Side-chain swaps in a nanobody designed against a RelE/ParE family toxin

The target was a RelE/ParE family toxin from a type II toxin-antitoxin system of Hyphobacterium. The site was a mostly helical face, bordered by a short N-terminal strand, that mixed hydrophobic side chains with charged and polar ones.

Target sequence: MPKVEYSERARANIKDIGRYTILNWGAQQADKYVGELLQRIEQAMEWPEGAPEIMIGDDIVRKLIIAHHVVYYSIEADRVLIRAILHFSQLPDRLRE

Starting nanobody (VHH) sequence: QVQLVESGGGLVQPGGSLRLSCAASGFTFRIKAMGWYRQAPGKQRELVARFISEIFPVYADSVKGRFTISGDNAKNTVYLQMNSLKPEDTAVYYCNAERYLRGIVGSYIEYWGQGTQVTVSS

Backbone model:
């Protein structure tokens, strides 16, 4: 199975998701939600070619929808790189540039 | 085979600090979370801190702002820096690691350390 790695942007996204969940629903819910989100991402990356390639700006990436988030990733020679994790409400037009 | 080895416990005065370490032996396997639980005499074991995928820390309310979890992914080691210790922090502290089972969300194998005593007393 390919190694799943998280970019600095994706790591920051995960931290923001966790902090937001703590503020609204508490630490126990953040533990559950973040843990399950990451687990689902890594399970989906067992078959990373399952989603078609798309263009975002000059980048070729793939996307995966988990719960209320869109996960953007790319397949590289020795890994699957998670590039961003954005809530549906966070999908500004700038991802289309 | 995963083994968890704790260190860093001891006796300290109120207001003092301790740093716990937990090293997981075994390697390149998918530990998705490591953390610390504690159990005082006559009480249930409770979560202290968890470090999810070395990205997101979660803390119990009672330790937030005083304790910091950190990790070294290259060594499969997690640390708990405990500052501003209080008598109510006295407990046996257990390292925990979770390895998620493939294919089933929320299913996991747990590993536990032997525990290290932390005593906060005048």
């Amino acid at each position: 199975m390919p190694k799943v790695e998280y970019s600095e942007r994706a790591r920051a996204n995960i931290k923001d998701i966790g902090r937001y969940t703590i503020l609204n629903w508490g630490a126990q819910q953040a533990d559950k939600y973040v843990g399950e989100l990451l687990q689902r991402i890594e399970q989906a990356m067992e078959w990373p070619e399952g989603a078609p390639e798309i263009m975002i700006g000059d980048d070729i990436v793939r996307k995966l929808i988990i719960a209320h988030h869109v996960v953007y990733y790319s397949i590289e020679a020795d890994r699957v790189l998670i590039r961003a994790i954005l809530h549906f409400s966070q999908l500004p037009d700038r991802l289309r540039e | 085979q995963v083994q968890l080895v704790e260190s860093g416990g001891g006796l300290v005065q109120p207001g003092g600090s301790l740093r716990l370490s937990c090293a997981a032996s075994g390697f390149t396997f998918r530990i998705k979370a490591m953390g610390w639980y504690r159990q005082a005499p006559g009480k249930q074991r409770e979560l202290v801190a968890r470090f999810i995928s070395e990205i997101f820390p979660v803390y119990a309310d009672s330790v937030k702002g005083r304790f910091t979890i950190s990790g070294d992914n290259a060594k499969n080691t997690v640390y708990l820096q405990m500052n501003s210790l209080k008598p109510e922090d006295t407990a046996v502290y257990y390292c925990n690691a979770e390895r998620y089972l493939r294919g089933i969300v929320g299913s996991y194998i747990e590993y536990w350390g032997q525990g290290t005593q932390v005593t906060v007393s005048s």

Residues are numbered sequentially along each chain, not by an antibody scheme. Every structure here was predicted, and every effect reflects a computed assessment of the interface, not a measurement. Each variant was made from the best design so far, called the parent sequence, and compared with it.

The first swap was V58->K in the nanobody's CDR2, where valine lay against target A27 and D31. The variant underperformed in silico, and no reliable complex was predicted. Lysine might have paired with the aspartate, but the spot apparently suited a compact hydrophobic group better.

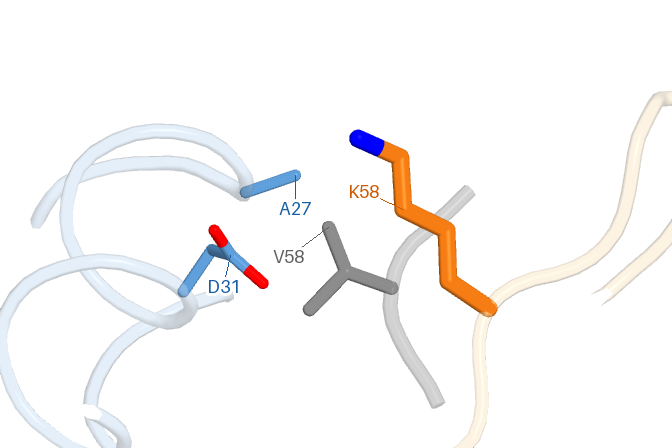
V58->K beside target A27 and D31, with the old side chain in gray, the new one in orange and target residues in blue. Throughout, dashed lines are the polar contacts of just the one model drawn; the text goes by what most predictions agree on, which may be fewer bonds.

In Y59->L + Y100->L, the CDR2 tyrosine had only grazed target A27, while the CDR3 tyrosine had rested on target Q39. The computed result was about level with the parent, which was retained. L100 leaned on target E42 and binder K32 met target G35, but binder V105 left target E36 and binder G106 lost its hydrogen bond to target Q39. Gains and losses may have cancelled.

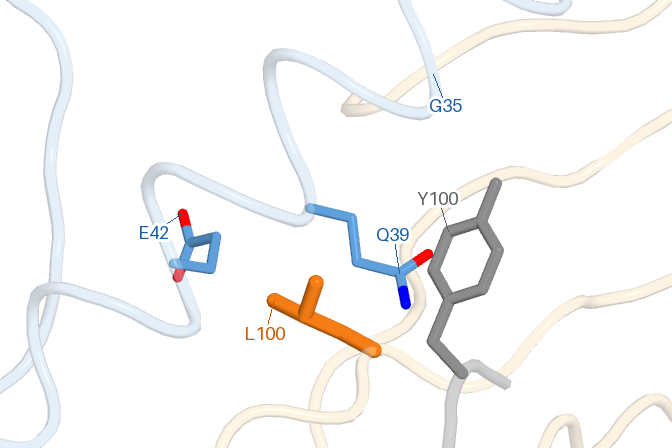
Y100->L with target G35, Q39 and E42.

R102->K + I104->T altered two CDR3 residues, an arginine salt-bridged to target E46 and an isoleucine whose backbone bonded to target Q39. In silico it made little difference, and the parent stayed. K102 only brushed target Q43 and E46, suggesting that the salt bridge was dispensable, and T104 kept the backbone bond.

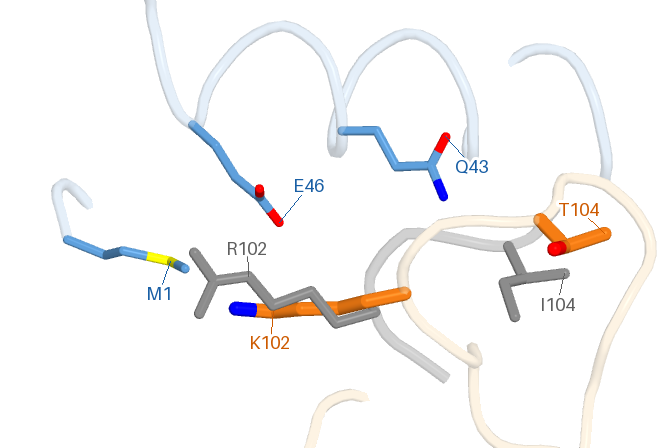
R102->K + I104->T near target M1, Q43 and E46.

Next came F56->P + Y100->N + R102->N. In CDR2, F56 had covered target G18, I22, A30 and V34, while the other two had contacted target Q39 and E46, respectively. This variant underperformed badly in silico and could not be placed with confidence. Proline cannot cover a hydrophobic patch as a phenyl ring does, which is a plausible cause, though the three swaps were not separated.

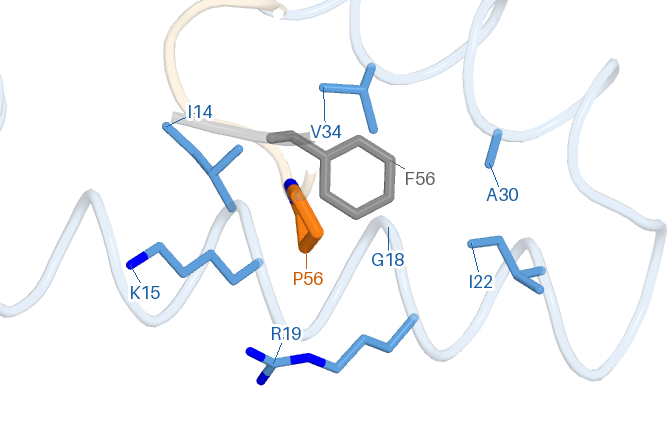
F56->P laid onto the parent's pose, among target residues including G18, I22, A30 and V34.

I55->V trimmed one carbon from a CDR2 side chain nestled among target Y6, R11, I14 and K15. It underperformed in silico, leaving the binding geometry uncertain. Valine was probably too short to fill that niche.

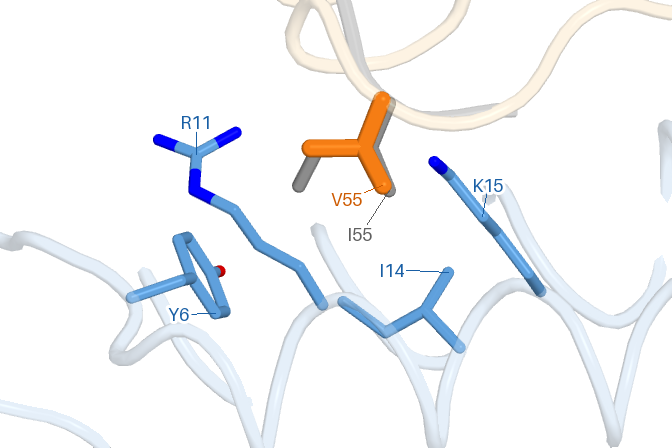
I55->V among target Y6, R11, I14 and K15.

I55->W + R102->V put a much larger residue in the same niche and removed the arginine that paired with target E46. The pair underperformed by a wide margin in silico. With no trustworthy complex to inspect, crowding by the tryptophan was only a suspicion.

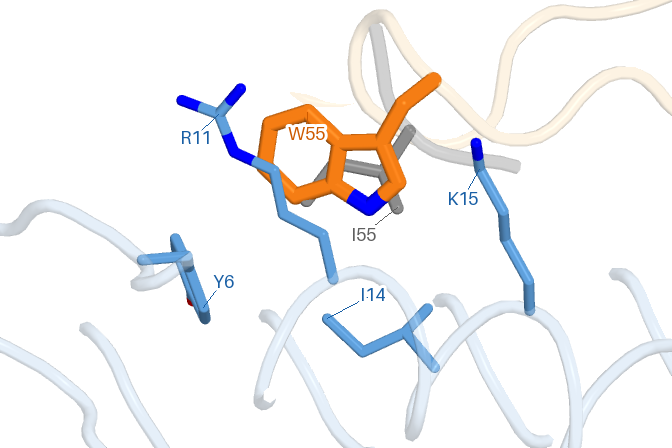
The I55->W swap of this pair, with target Y6, R11, I14 and K15.

I55->W was then made alone, again replacing the isoleucine that touched target Y6, R11, I14 and K15. It too underperformed severely in silico and gave no dependable structure, so the tryptophan was enough to do the damage. Together with the valine result, this suggested a niche closely fitted to isoleucine.

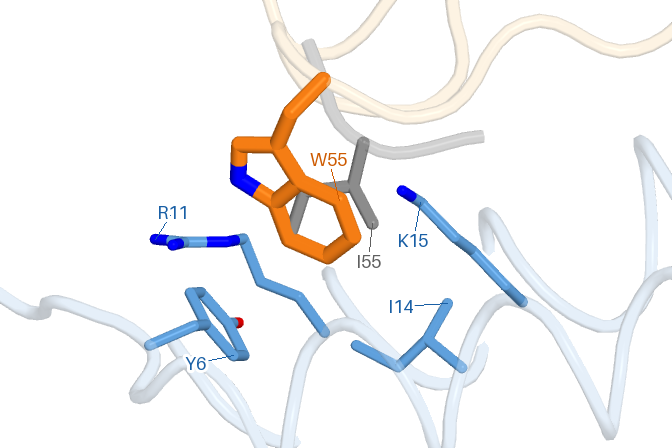
I55->W alone, beside target Y6, R11, I14 and K15.

In I52->P + Y100->W, the CDR2 isoleucine had lain across target D31, V34 and G35, and the tyrosine on target Q39. In silico the variant greatly underperformed the parent, still the starting sequence, and its placement was unresolved. Proline may have distorted CDR2, or tryptophan may have been too bulky.

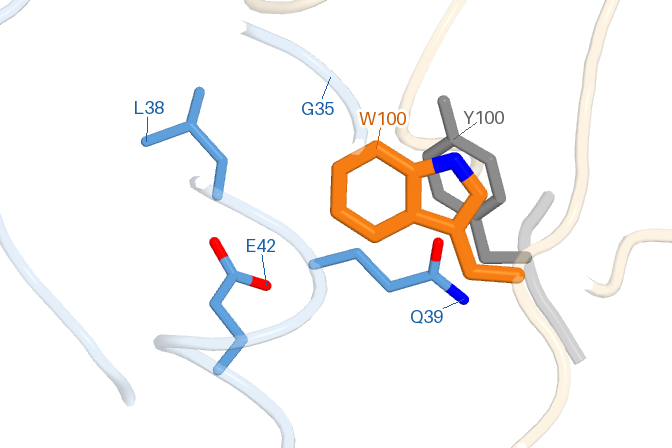
Y100->W with target G35, L38, Q39 and E42.

S53->N changed a CDR2 serine that was just within reach of target L38 and E42. This variant outperformed the start in silico and became the parent sequence. Asparagine settled against target L38 and hydrogen-bonded to target E42, so its extra length seemed to close a small gap.

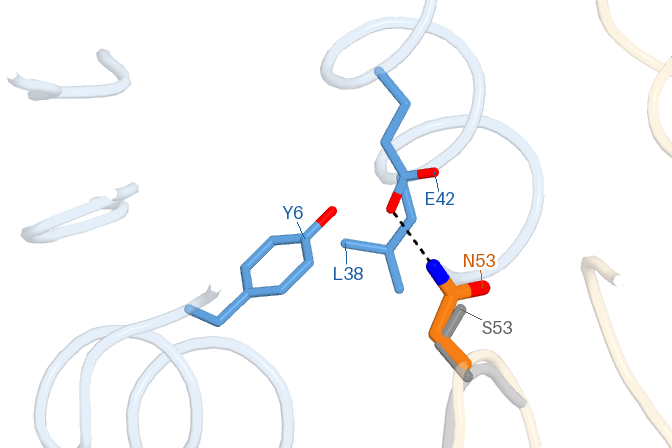
S53->N with target Y6, L38 and E42.

K32->R + G106->D followed. The CDR1 lysine, originally salt-bridged to target E42, now sat against target G35, and the glycine backbone bonded to target Q39. The pair outperformed the parent in silico and was carried forward. R32 hydrogen-bonded to target Q39, while D106 made only glancing contact. Binder Y100, R102 and G103 gained contacts with target E42, M1 and E46, respectively, as binder R50, Y100 and L101 gave up others. Arginine's reach may have helped, but neither swap was tested alone.

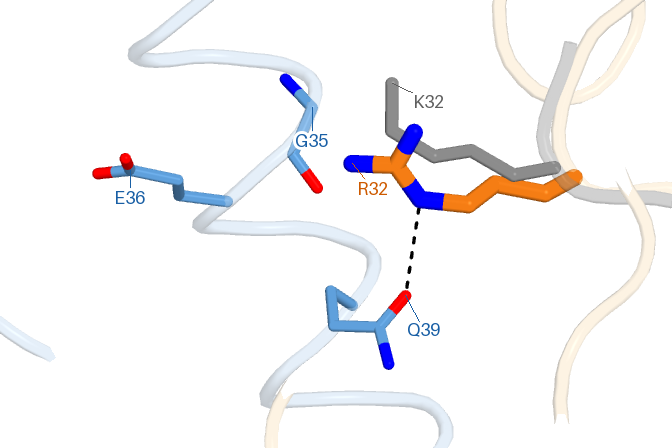
K32->R beside target G35, E36 and Q39.

In E54->G + I104->T + S107->G, the backbones of E54 and S107 had bonded to target R11 and Q39, respectively, and I104 had skimmed target Q43. Outperforming the parent in silico, this variant took its place. Both glycines preserved their backbone bonds, T104 added one to target Q43, and binder R50 regained its packing against target D31. Smaller side chains perhaps let the loops seat more comfortably.

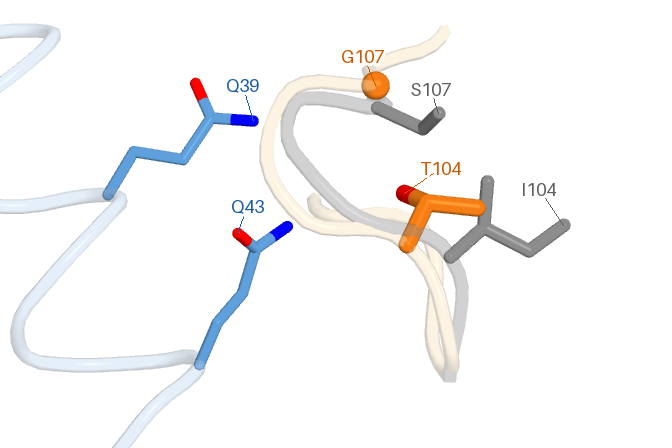
S107->G and I104->T with target Q39 and Q43.

Y100->R + L101->I + D106->G replaced a tyrosine spanning target Q39 and E42, plus two residues with only faint contacts around target Q43. It underperformed in silico and was dropped. R100 held only target Q39, and I101 had no stable partner. Binder I52 gained packing on target G35, but binder R30 and R50 lost theirs on target V4 and D31. That thinner packing might explain the decline.

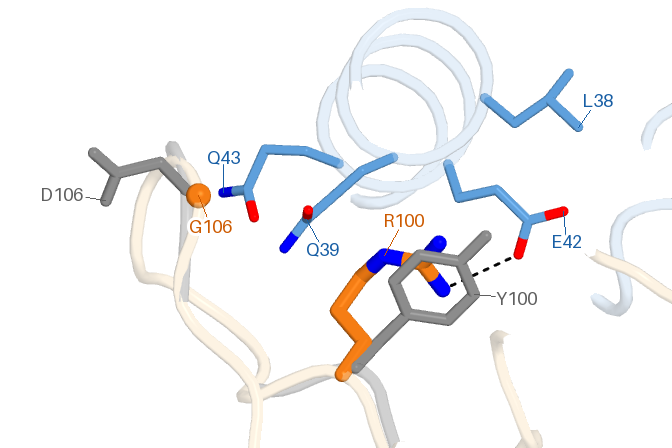
Y100->R and D106->G with target L38, Q39, E42 and Q43.

F29->S + Y100->R combined the same tyrosine swap with one at a CDR1 residue that had no lasting target contact. Again the variant underperformed in silico. Yet R100 kept the packing on target Q39 and E42, bonded to the latter's backbone and formed a salt bridge with target E46. Those gains did not explain the result; binder R30 again lost its packing on target V4, and F29 may have supported CDR1 from within.

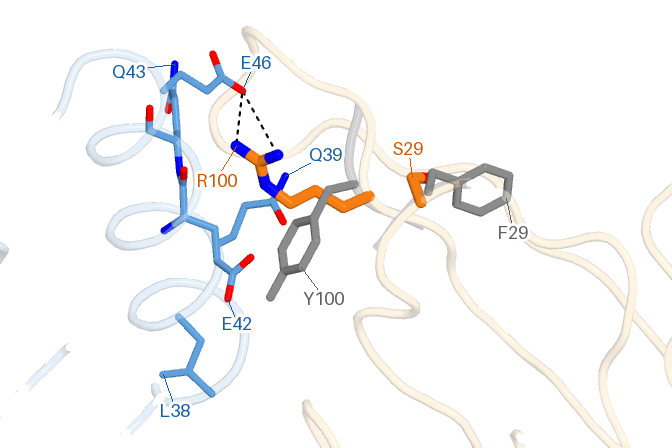
F29->S + Y100->R with target residues including Q39, E42 and E46.

Y100->R + D106->G replaced the ring over target Q39 and E42 and the aspartate grazing target Q39 and Q43, this time leaving binder L101 alone. The pair underperformed in silico, so the parent stood. R100 paired with target E46, but binder G103 lost its backbone bond to that glutamate, and binder R30 slipped off target V4. The salt bridge apparently did not repay those losses.

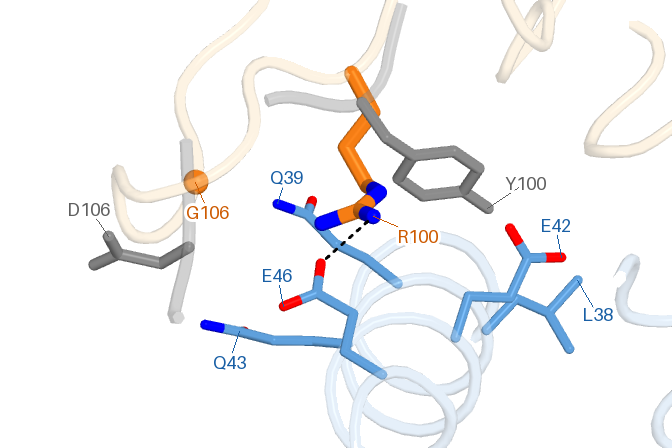
Y100->R + D106->G with target residues including Q39, Q43 and E46.

R30->L + R32->L + D106->F made three charged positions hydrophobic. R30 had bonded to the backbone of target V4 and paired with target E42, R32 had engaged target G35 and Q39, and D106 had made little contact. The variant underperformed drastically in silico, with no credible complex. Leucine cannot supply the arginines' side-chain hydrogen bonds, a likely cost, although the bulky phenylalanine could also have contributed.

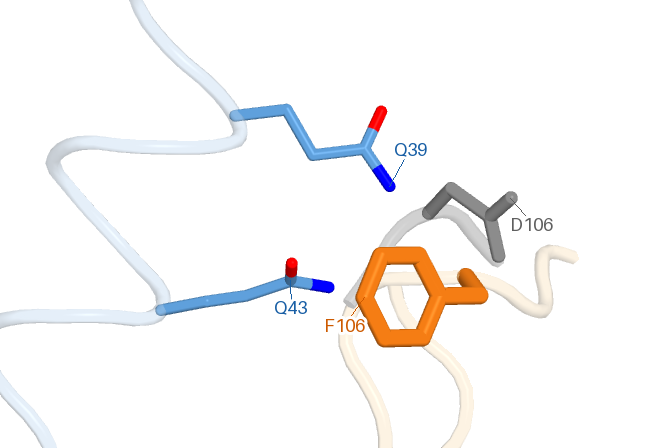
D106->F laid onto the parent's pose, beside target Q39 and Q43.

In E98->Q + V105->S + D106->G, the glutamate had no stable target partner, and the other two had lightly touched target Q39 and Q43. This combination outperformed the parent in silico and was adopted. The restored G106 bonded through its backbone to target Q39, and binder R32 gained a bond to the backbone of target G35, though binder F56 left target A30. Q98 stayed out of contact and S105 remained marginal. Glycine may have let the loop approach more closely, but it had also appeared in underperforming variants, so the credit belonged to the set.

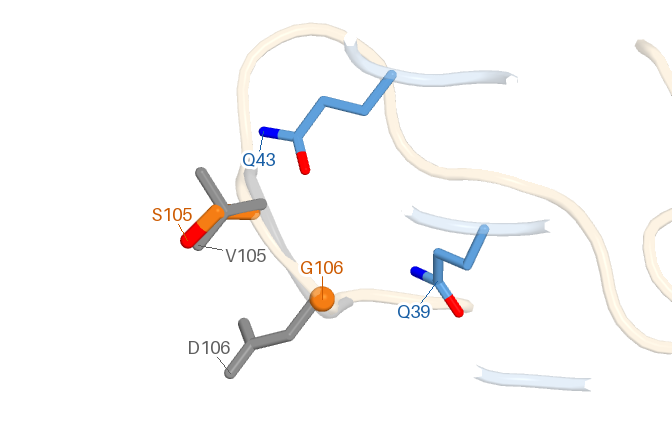
V105->S and D106->G with target Q39 and Q43.

P57->A + Y100->R changed a CDR2 proline with no persistent target contact and the tyrosine on target Q39 and E42. The variant roughly matched the parent in silico and was not kept. R100 packed against both target residues and hydrogen-bonded to Q39, while binder R32 lost its own bond to that glutamine, possibly an even trade.

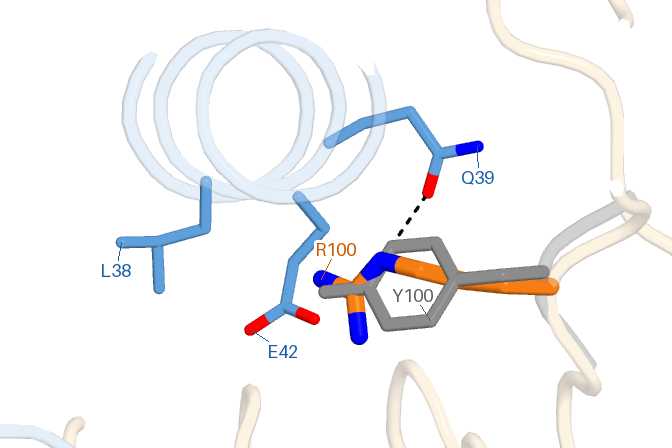
Y100->R with target L38, Q39 and E42.

The best design therefore carried K32->R + S53->N + E54->G + E98->Q + I104->T + V105->S + S107->G, with position 106 back at glycine. It far outperformed the start in silico, and its interface was predicted with confidence.

Final sequence: QVQLVESGGGLVQPGGSLRLSCAASGFTFRIRAMGWYRQAPGKQRELVARFINGIFPVYADSVKGRFTISGDNAKNTVYLQMNSLKPEDTAVYYCNAQRYLRGTSGGYIEYWGQGTQVTVSS

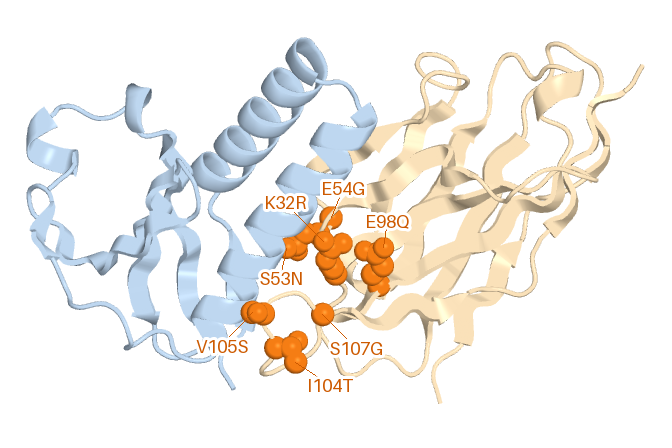
The whole final complex, with the target in pale blue, the binder in pale orange and side chains that differ from the start as orange spheres.

For this target, the predictions favored a closely fitted hydrophobic CDR2: I52 over target D31, V34 and G35, I55 among target Y6, R11, I14 and K15, F56 against target G18, I22 and V34, and V58 by target A27. Around it they favored polar side chains with enough reach, namely R50 paired with target D31, N53 against target L38, R30 spanning target V4 and E42, and R32 bonding to target G35 and Q39. In CDR3, the preferred arrangement placed Y100 over target Q39 and E42, with small residues at 103, 104, 106 and 107 offering backbone hydrogen bonds to target E46, Q43 and Q39.

The clearest predicted liabilities were shrinking or enlarging binder I55 and putting lysine at 58. Prolines at 52 or 56 and leucines in place of the CDR1 arginines also looked unfavorable, though they were seen only alongside other swaps. Arginine at 100 never featured in an improved variant, even when it formed a salt bridge, so a new charge pair was best judged against the contacts lost around it.